# Designing a minibinder for ribosomal protein bS6

The target was small ribosomal subunit protein bS6 from an unclassified Spirochaetota bacterium.

Target sequence: MRAYEAVLIFRPEGDLLAGGREFVKTLFSGGGCKVLKEEDMGDRLLAYAVKKSKRGFYVFYELEAEPESIHAMDKALKLRNEILKYLFIRKEE

Starting binder: MKFKITIEPADDGDMYKVDIEALDDKGEIYGIMYFLIPESLLPDLNFDKLDPTSFKAAFLIWREIKEEEEQ

Predicted structure:
Amino acid sequence: MRAYEAVLIFRPEGDLLAGGREFVKTLFSGGGCKVLKEEDMGDRLLAYAVKKSKRGFYVFYELEAEPESIHAMDKALKLRNEILKYLFIRKEE
Amino acid sequence: MKFKITIEPADDGDMYKVDIEALDDKGEIYGIMYFLIPESLLPDLNFDKLDPTSFKAAFLIWREIKEEEEQ
């Protein structure tokens, strides 16, 4: 188990945002991740349009997960239309 | 630290998928970064200075930059 921080950016349009957040909730739970913190950072303007969206909904997470689970989550997340960008980084201890 | 970079065309016309996986010296995932970029900006990508410090700097920018640029 390692502590990670993450920022995921979702498409902000109603059904896509709800679908994306539900997918991530299921993915983290199914991957054996423990979500320590989830903070809505809100709807933000992007530097350029992504998937025809000029805005993204940013969510910050603190996680405990096995490093292998982070790799598996990357493989799943990048296939989803609801997700524009994401970044995971291990916390220093 | 070892970086694995994958760039491939996205289905959305002139966009490319960029996946950056950072592994520590033990081979464990330090971090992952995924984003799309338009083809017109692809030449501006520079991986020559990719290291743990620049990777963490990108995370802090993603977390904080938008809050200070709002009215």

Every structure and binding outcome here was computed, and none was measured.

## Trial 1

Ile32→Met + Pro38→Val + Glu70→Gln changed binder residues that touched target Ile70, Asp74 and Phe88, stacked against target Tyr48, and salt-bridged target Arg44, respectively. Together they were predicted to make no difference to binding. Met32 traded packing on target Ile70 for Phe88, Val38 only grazed Tyr48, and the salt bridge disappeared, suggesting it was dispensable.

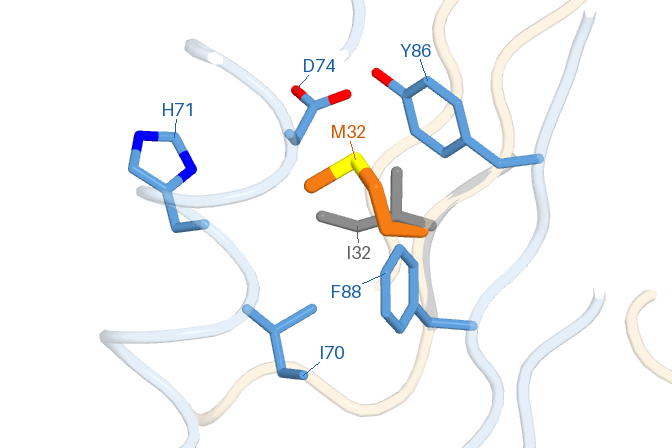
Binder Ile32→Met near target Ile70, Asp74 and Phe88, with the old side chain gray, the new one orange and target residues blue. Only one of the repeated predictions is pictured each time, with dashes for its possible hydrogen bonds; the discussion ignores those that don't recur across predictions.

## Trial 2

Ile32→Val + Ile37→Val + Glu70→Arg revisited positions 32 and 70 and shortened a strand residue that brushed target Tyr48. The variant was expected to bind about as well as the best design so far, still the starting binder. Val32 lost target Ile70 but kept its backbone pairing with Phe88. Arg70 found no steady partner, again suggesting that binder Glu70 contributed little.

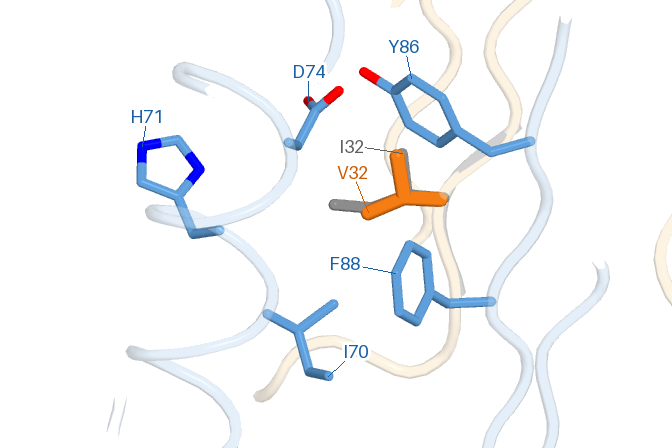
Binder Ile32→Val near target Ile70, Asp74 and Phe88.

## Trial 3

Phe35→Arg + Glu67→Asp replaced a strand residue resting on target Lys85 and a loop residue grazing target Arg44. The binder bearing them was predicted to engage the target more tightly, and both were carried forward. Neither new side chain made firm contact, so the cause was unclear. Elsewhere, binder Met15, Lys17 and Ile65 reached target Val50, Lys78 and Met41, respectively.

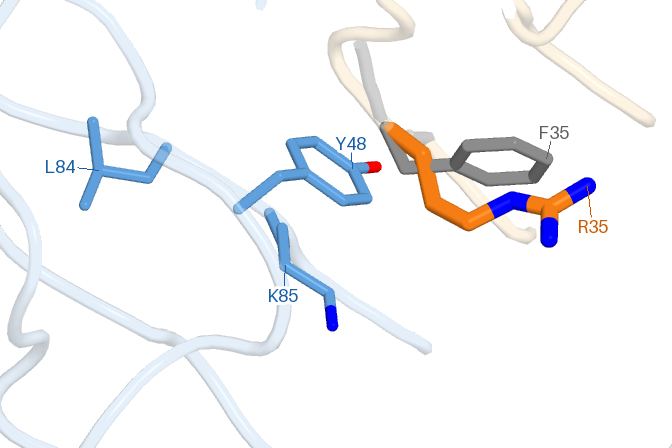
Binder Phe35→Arg near target Tyr48, Leu84 and Lys85.

## Trial 4

Tyr30→Asp + Arg63→Met removed a strand aromatic lying against target Ile89 and Arg90, and a helix residue that salt-bridged target Glu5. The pair was predicted to impair binding. Asp30 gained a salt bridge to target Arg90 but left Ile89, while Met63 made only nonpolar contacts. Losing either the ring or the positive charge could have been responsible.

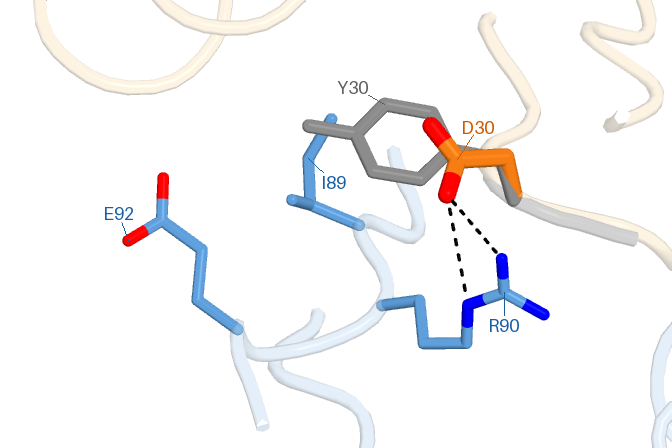
Binder Tyr30→Asp near target Ile89, Arg90 and Glu92.

## Trial 5

Lys56→Asp changed a helix residue that packed against target Ile89. This variant was predicted to bind less avidly than the best design so far. Asp56 hardly reached Ile89, suggesting that lysine's long aliphatic stem covered this hydrophobic spot better than a short carboxylate could.

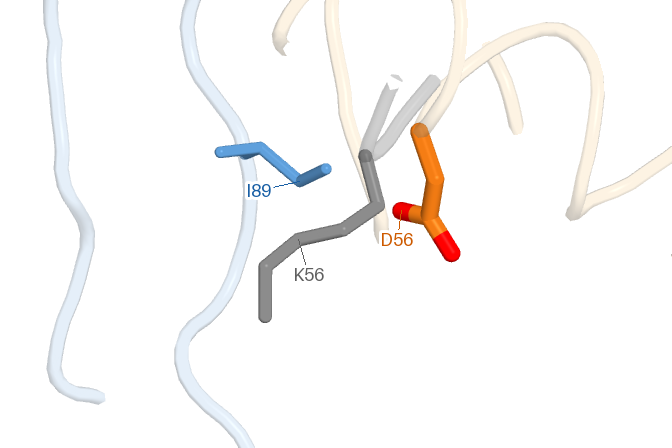
Binder Lys56→Asp beside target Ile89.

## Trial 6

Lys17→Arg altered a strand residue hydrogen-bonded to the backbone of target Lys78. The resulting binder was expected to engage the target as tightly as the best design so far, and was not kept. Arginine preserved the bond, so either long donor seemed adequate.

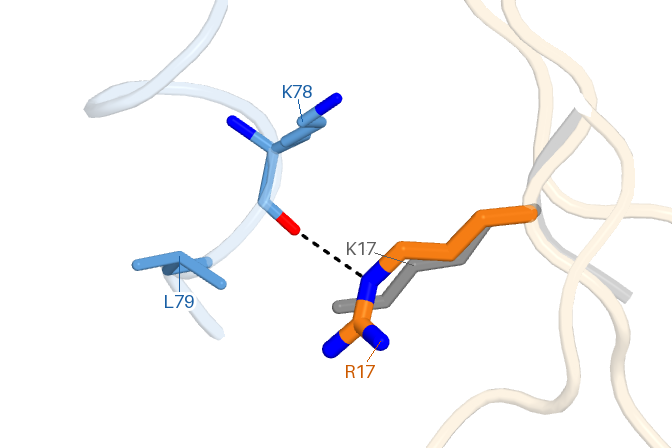
Binder Lys17→Arg near target Lys78 and Leu79.

## Trial 7

Glu28→Asp + Tyr30→Arg + Phe59→Leu changed a salt-bridge partner of target Arg2 and Arg90, the ring on target Ile89, and a helix aromatic spread across target strand residues including Val7, Leu87 and Ile89. The combination was predicted to weaken binding. Asp28 lost its bridges, Arg30 put positive charge beside target Arg90, and Leu59 retained only Ile89. Each was a plausible cost.

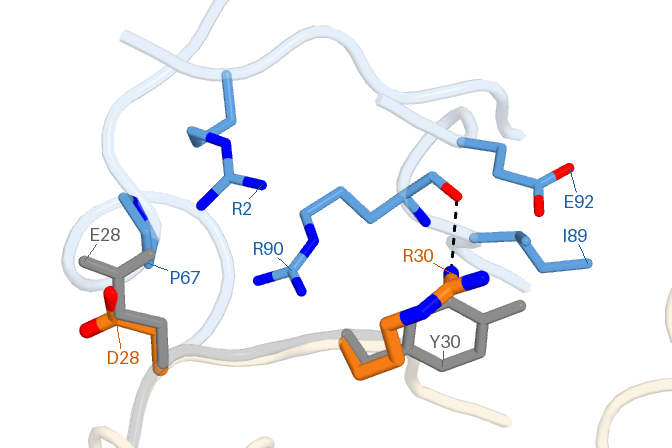
Binder Tyr30→Arg + Glu28→Asp near target Arg2, Pro67, Ile89 and Arg90.

## Trial 8

Asp24→Tyr + Leu36→Tyr + Ile65→Trp put aromatics where the binder salt-bridged target Arg90, touched Val50 and Lys51, and packed on Met41 and Arg44, respectively. The variant was expected to bind about as well as the best design so far, and was dropped. The rings met much the same partners, with Tyr24 replacing the salt bridge by packing, so extra bulk apparently added little.

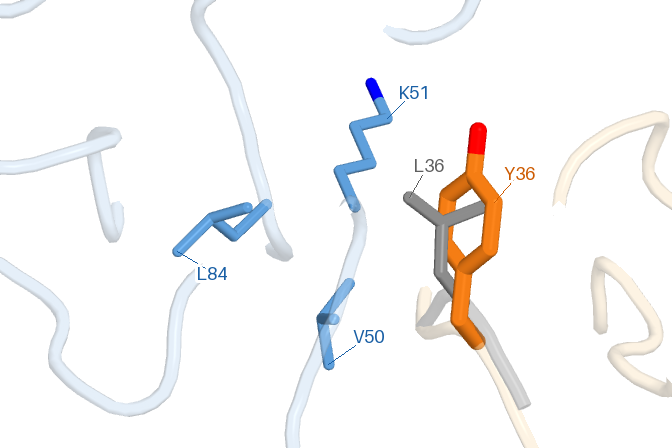
Binder Leu36→Tyr near target Val50, Lys51 and Leu84.

## Trial 9

Ile65→Gly removed a loop side chain resting on target Met41 and Arg44. The binder bearing it was predicted to engage the target more tightly, and became the best design so far. Gly65 made little contact, but binder Lys66 gained a backbone hydrogen bond to target Tyr58, and binder Arg63 a salt bridge to target Glu39. Glycine's flexibility may have let the loop settle more favorably.

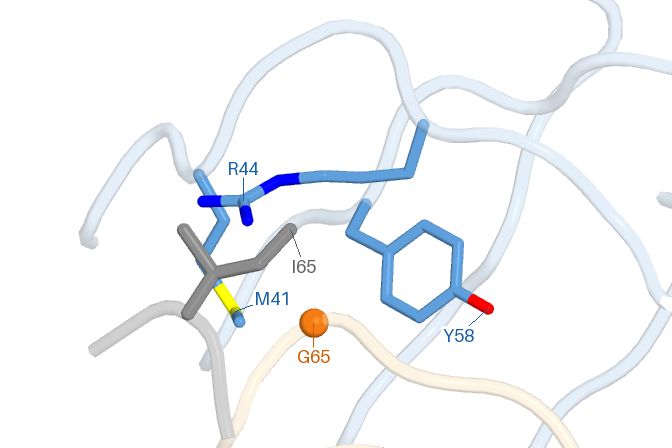
Binder Ile65→Gly near target Met41, Arg44 and Tyr58, with the earlier binder overlaid on the variant's pose.

## Trial 10

Gly13→Pro + Tyr34→Trp + Trp62→Ala changed a loop residue without steady contacts, a strand aromatic on target Lys78 and Tyr86, and a helix aromatic spanning target Val7, Ile9 and Lys85 through Leu87. The set was predicted to improve binding and was carried forward. Trp34 extended onto target Ile83, Leu84 and Lys85, Ala62 kept Val7 and Leu87, and Pro13 stayed clear. Binder Arg35 also hydrogen-bonded to target Tyr48. Broader strand packing may have helped, although no edit was isolated.

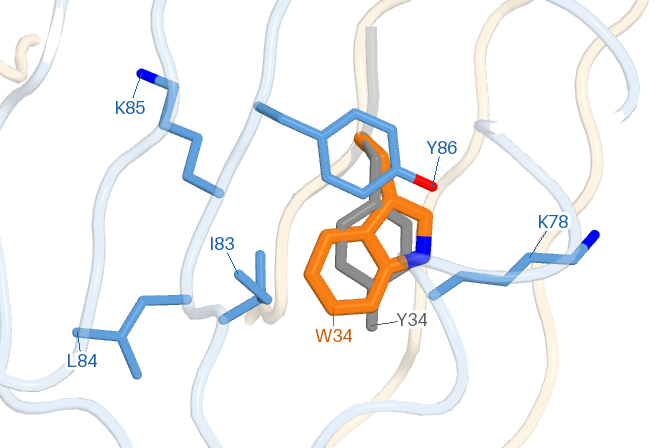
Binder Tyr34→Trp near target Lys78, Ile83, Lys85 and Tyr86.

## Trial 11

Ile32→Val + Arg35→Phe changed neighbors on the binder's pairing strand: Ile32 now packed on target Ile70, Asp74, Tyr86 and Phe88, and Arg35 touched target Tyr48 and Lys85. The variant was expected to bind less avidly than the best design so far. Val32 packed only on Asp74, and Phe35 lost Tyr48. Valine had been tolerated in trial 2, before these contacts developed, so either edit could have mattered.

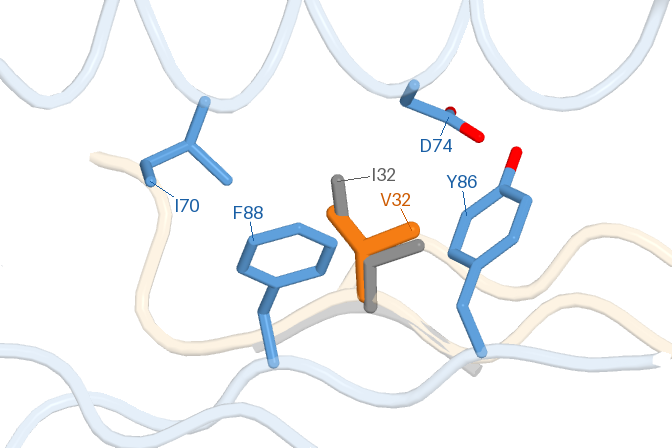
Binder Ile32→Val near target Ile70, Asp74, Tyr86 and Phe88.

## Trial 12

Arg35→Phe + Arg63→Lys replaced the arginines bonded to target Tyr48 and Glu39, respectively. This binder was predicted to engage the target less tightly than the best design so far. Phe35 again lost Tyr48, while Lys63 switched its salt bridge to target Glu5. With that charge preserved, suspicion fell more on Phe35.

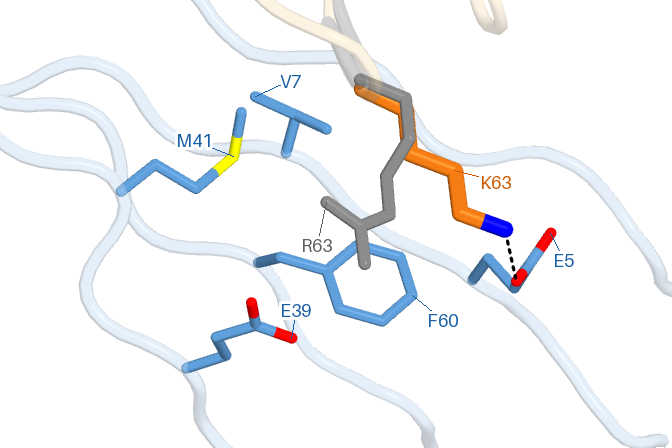
Binder Arg63→Lys near target Glu5, Glu39 and Phe60.

## Trial 13

Ile29→Thr + Arg35→Phe + Lys66→Ile changed a loop residue against target Pro67, Ile70 and His71, the partner of target Tyr48, and the residue whose backbone bonded target Tyr58. They were predicted to impair binding. Contacts with His71, Tyr48 and Tyr58 vanished, and binder Asp67 loosened from target Leu46 and Ala47. Phe35 was common to trials 11–13, implicating it without isolating it.

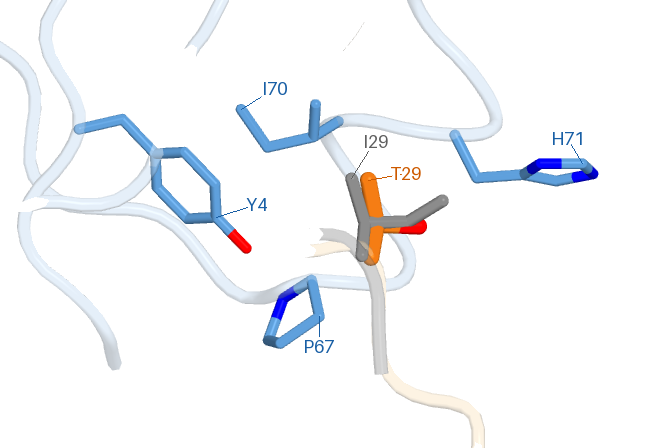
Binder Ile29→Thr near target Tyr4, Pro67, Ile70 and His71.

## Trial 14

Glu64→Asn altered a helix residue that only skimmed target Met41 and Arg44. The variant was expected to bind about as well as the best design so far, and was not kept. Asn64 was similarly peripheral. Binder Arg35 lost target Tyr48 here at no evident cost, so that contact alone may not explain the preceding results.

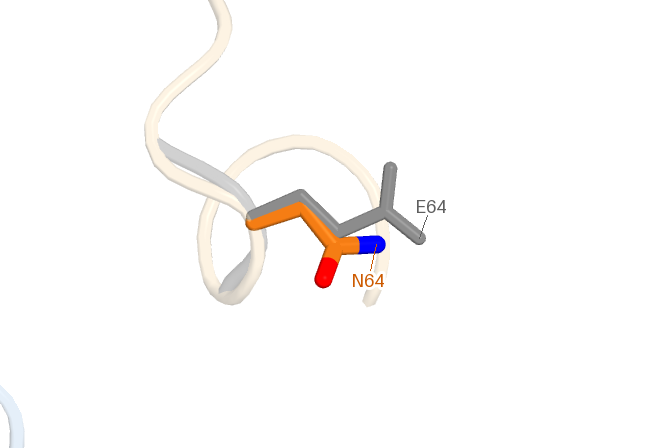
Binder Glu64→Asn, with no target residue close enough to draw.

## Trial 15

Tyr30→Lys + Arg63→Gln + Glu64→Tyr replaced the ring on target Ile89 and Arg90, the salt-bridge partner of target Glu39, and its peripheral neighbor. This binder was predicted to engage the target far less tightly than the best design so far. Lys30 left Ile89 and brought like charge near Arg90, while Gln63 lost the bridge. Tyr64's new backbone bond to target Arg44 apparently could not compensate.

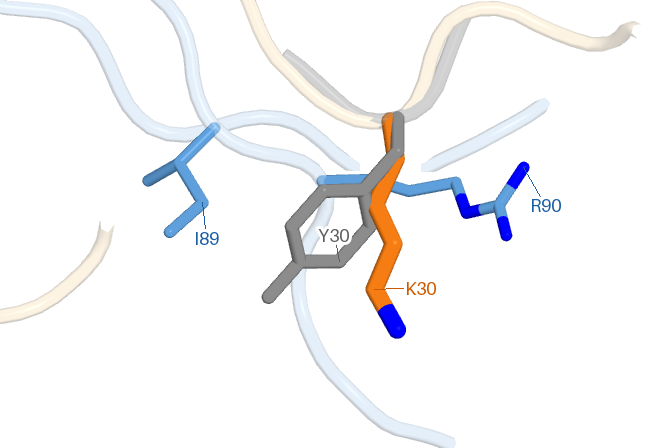
Binder Tyr30→Lys near target Ile89 and Arg90.

## Trial 16

Pro38→Val + Asp67→Asn changed the proline on target Tyr48 and a loop residue that had come to touch target Leu46, hydrogen-bond to Ala47 and salt-bridge Lys85. The pair was predicted to impair binding severely. No reliable complex emerged, leaving the new contacts unknown. Val38 had been tolerated in trial 1, which tentatively pointed to the lost charge of Asp67.

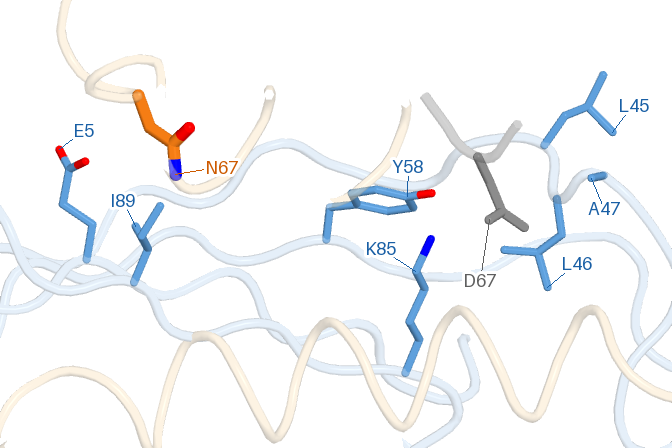
Binder Asp67→Asn near target Leu46, Ala47 and Lys85, with the variant overlaid on the earlier design's pose.

## Trial 17

Ile32→Trp + Leu41→Phe enlarged the strand residue set among target Ile70, Asp74, Tyr86 and Phe88, and a helix residue on target Tyr48. The variant was expected to bind far less avidly than the best design so far. Phe41 kept Tyr48, but Trp32 exchanged its hydrophobic packing for target His71 and a hydrogen bond to Asp74. The indole may have been too large for the site.

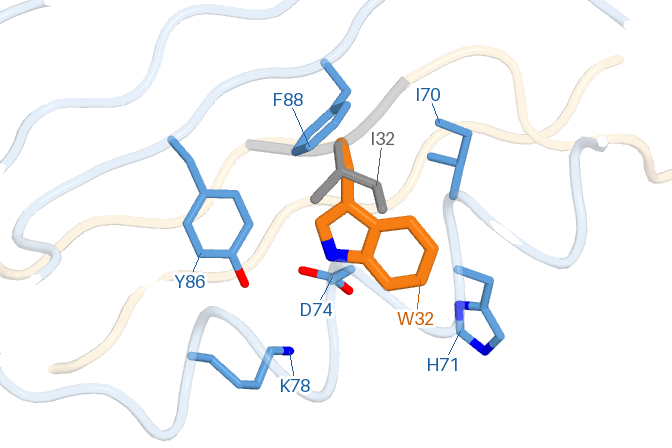
Binder Ile32→Trp near target Ile70, His71, Asp74 and Phe88.

## What the predictions favor

The best design overall came from trial 10. It carried Gly13→Pro + Tyr34→Trp + Phe35→Arg + Trp62→Ala + Ile65→Gly + Glu67→Asp and was predicted to bind far better than the starting binder.

Final binder: MKFKITIEPADDPDMYKVDIEALDDKGEIYGIMWRLIPESLLPDLNFDKLDPTSFKAAFLIAREGKDEEEQ

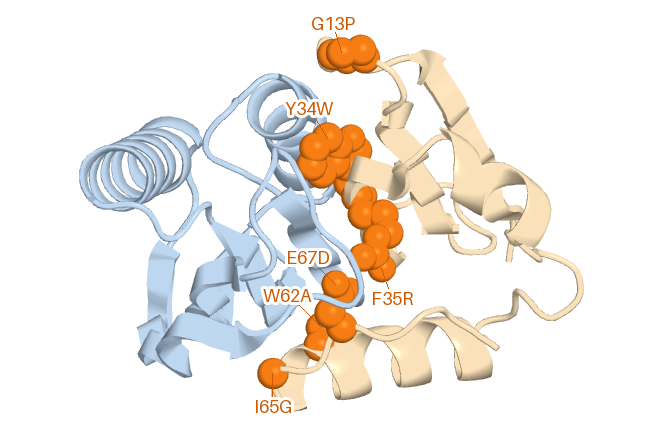
The final complex, with the target pale blue, the binder pale orange and side chains differing from the start as orange spheres.

The predictions favored a binder strand pairing with target Tyr86, Phe88 and Arg90 and carrying an aromatic at 30, a medium hydrophobic residue at 32, tryptophan at 34 and arginine at 35. On the binder's helix, they favored Phe59 over target Val7, Leu87 and Ile89, a long side chain at 56, and arginine at 63 near target Glu39, with alanine sufficient at 62. In the loops, they favored flexible Gly65, Asp67 beside target Lys85, and Glu28 reaching target Arg2 and Arg90.

They argued against charged residues at binder position 30, aspartate at 56, tryptophan at 32, phenylalanine at 35, and neutralizing 63 or 67. Of these preferences, only those at 56 and 65 were isolated by single edits; the others were inferred from combinations.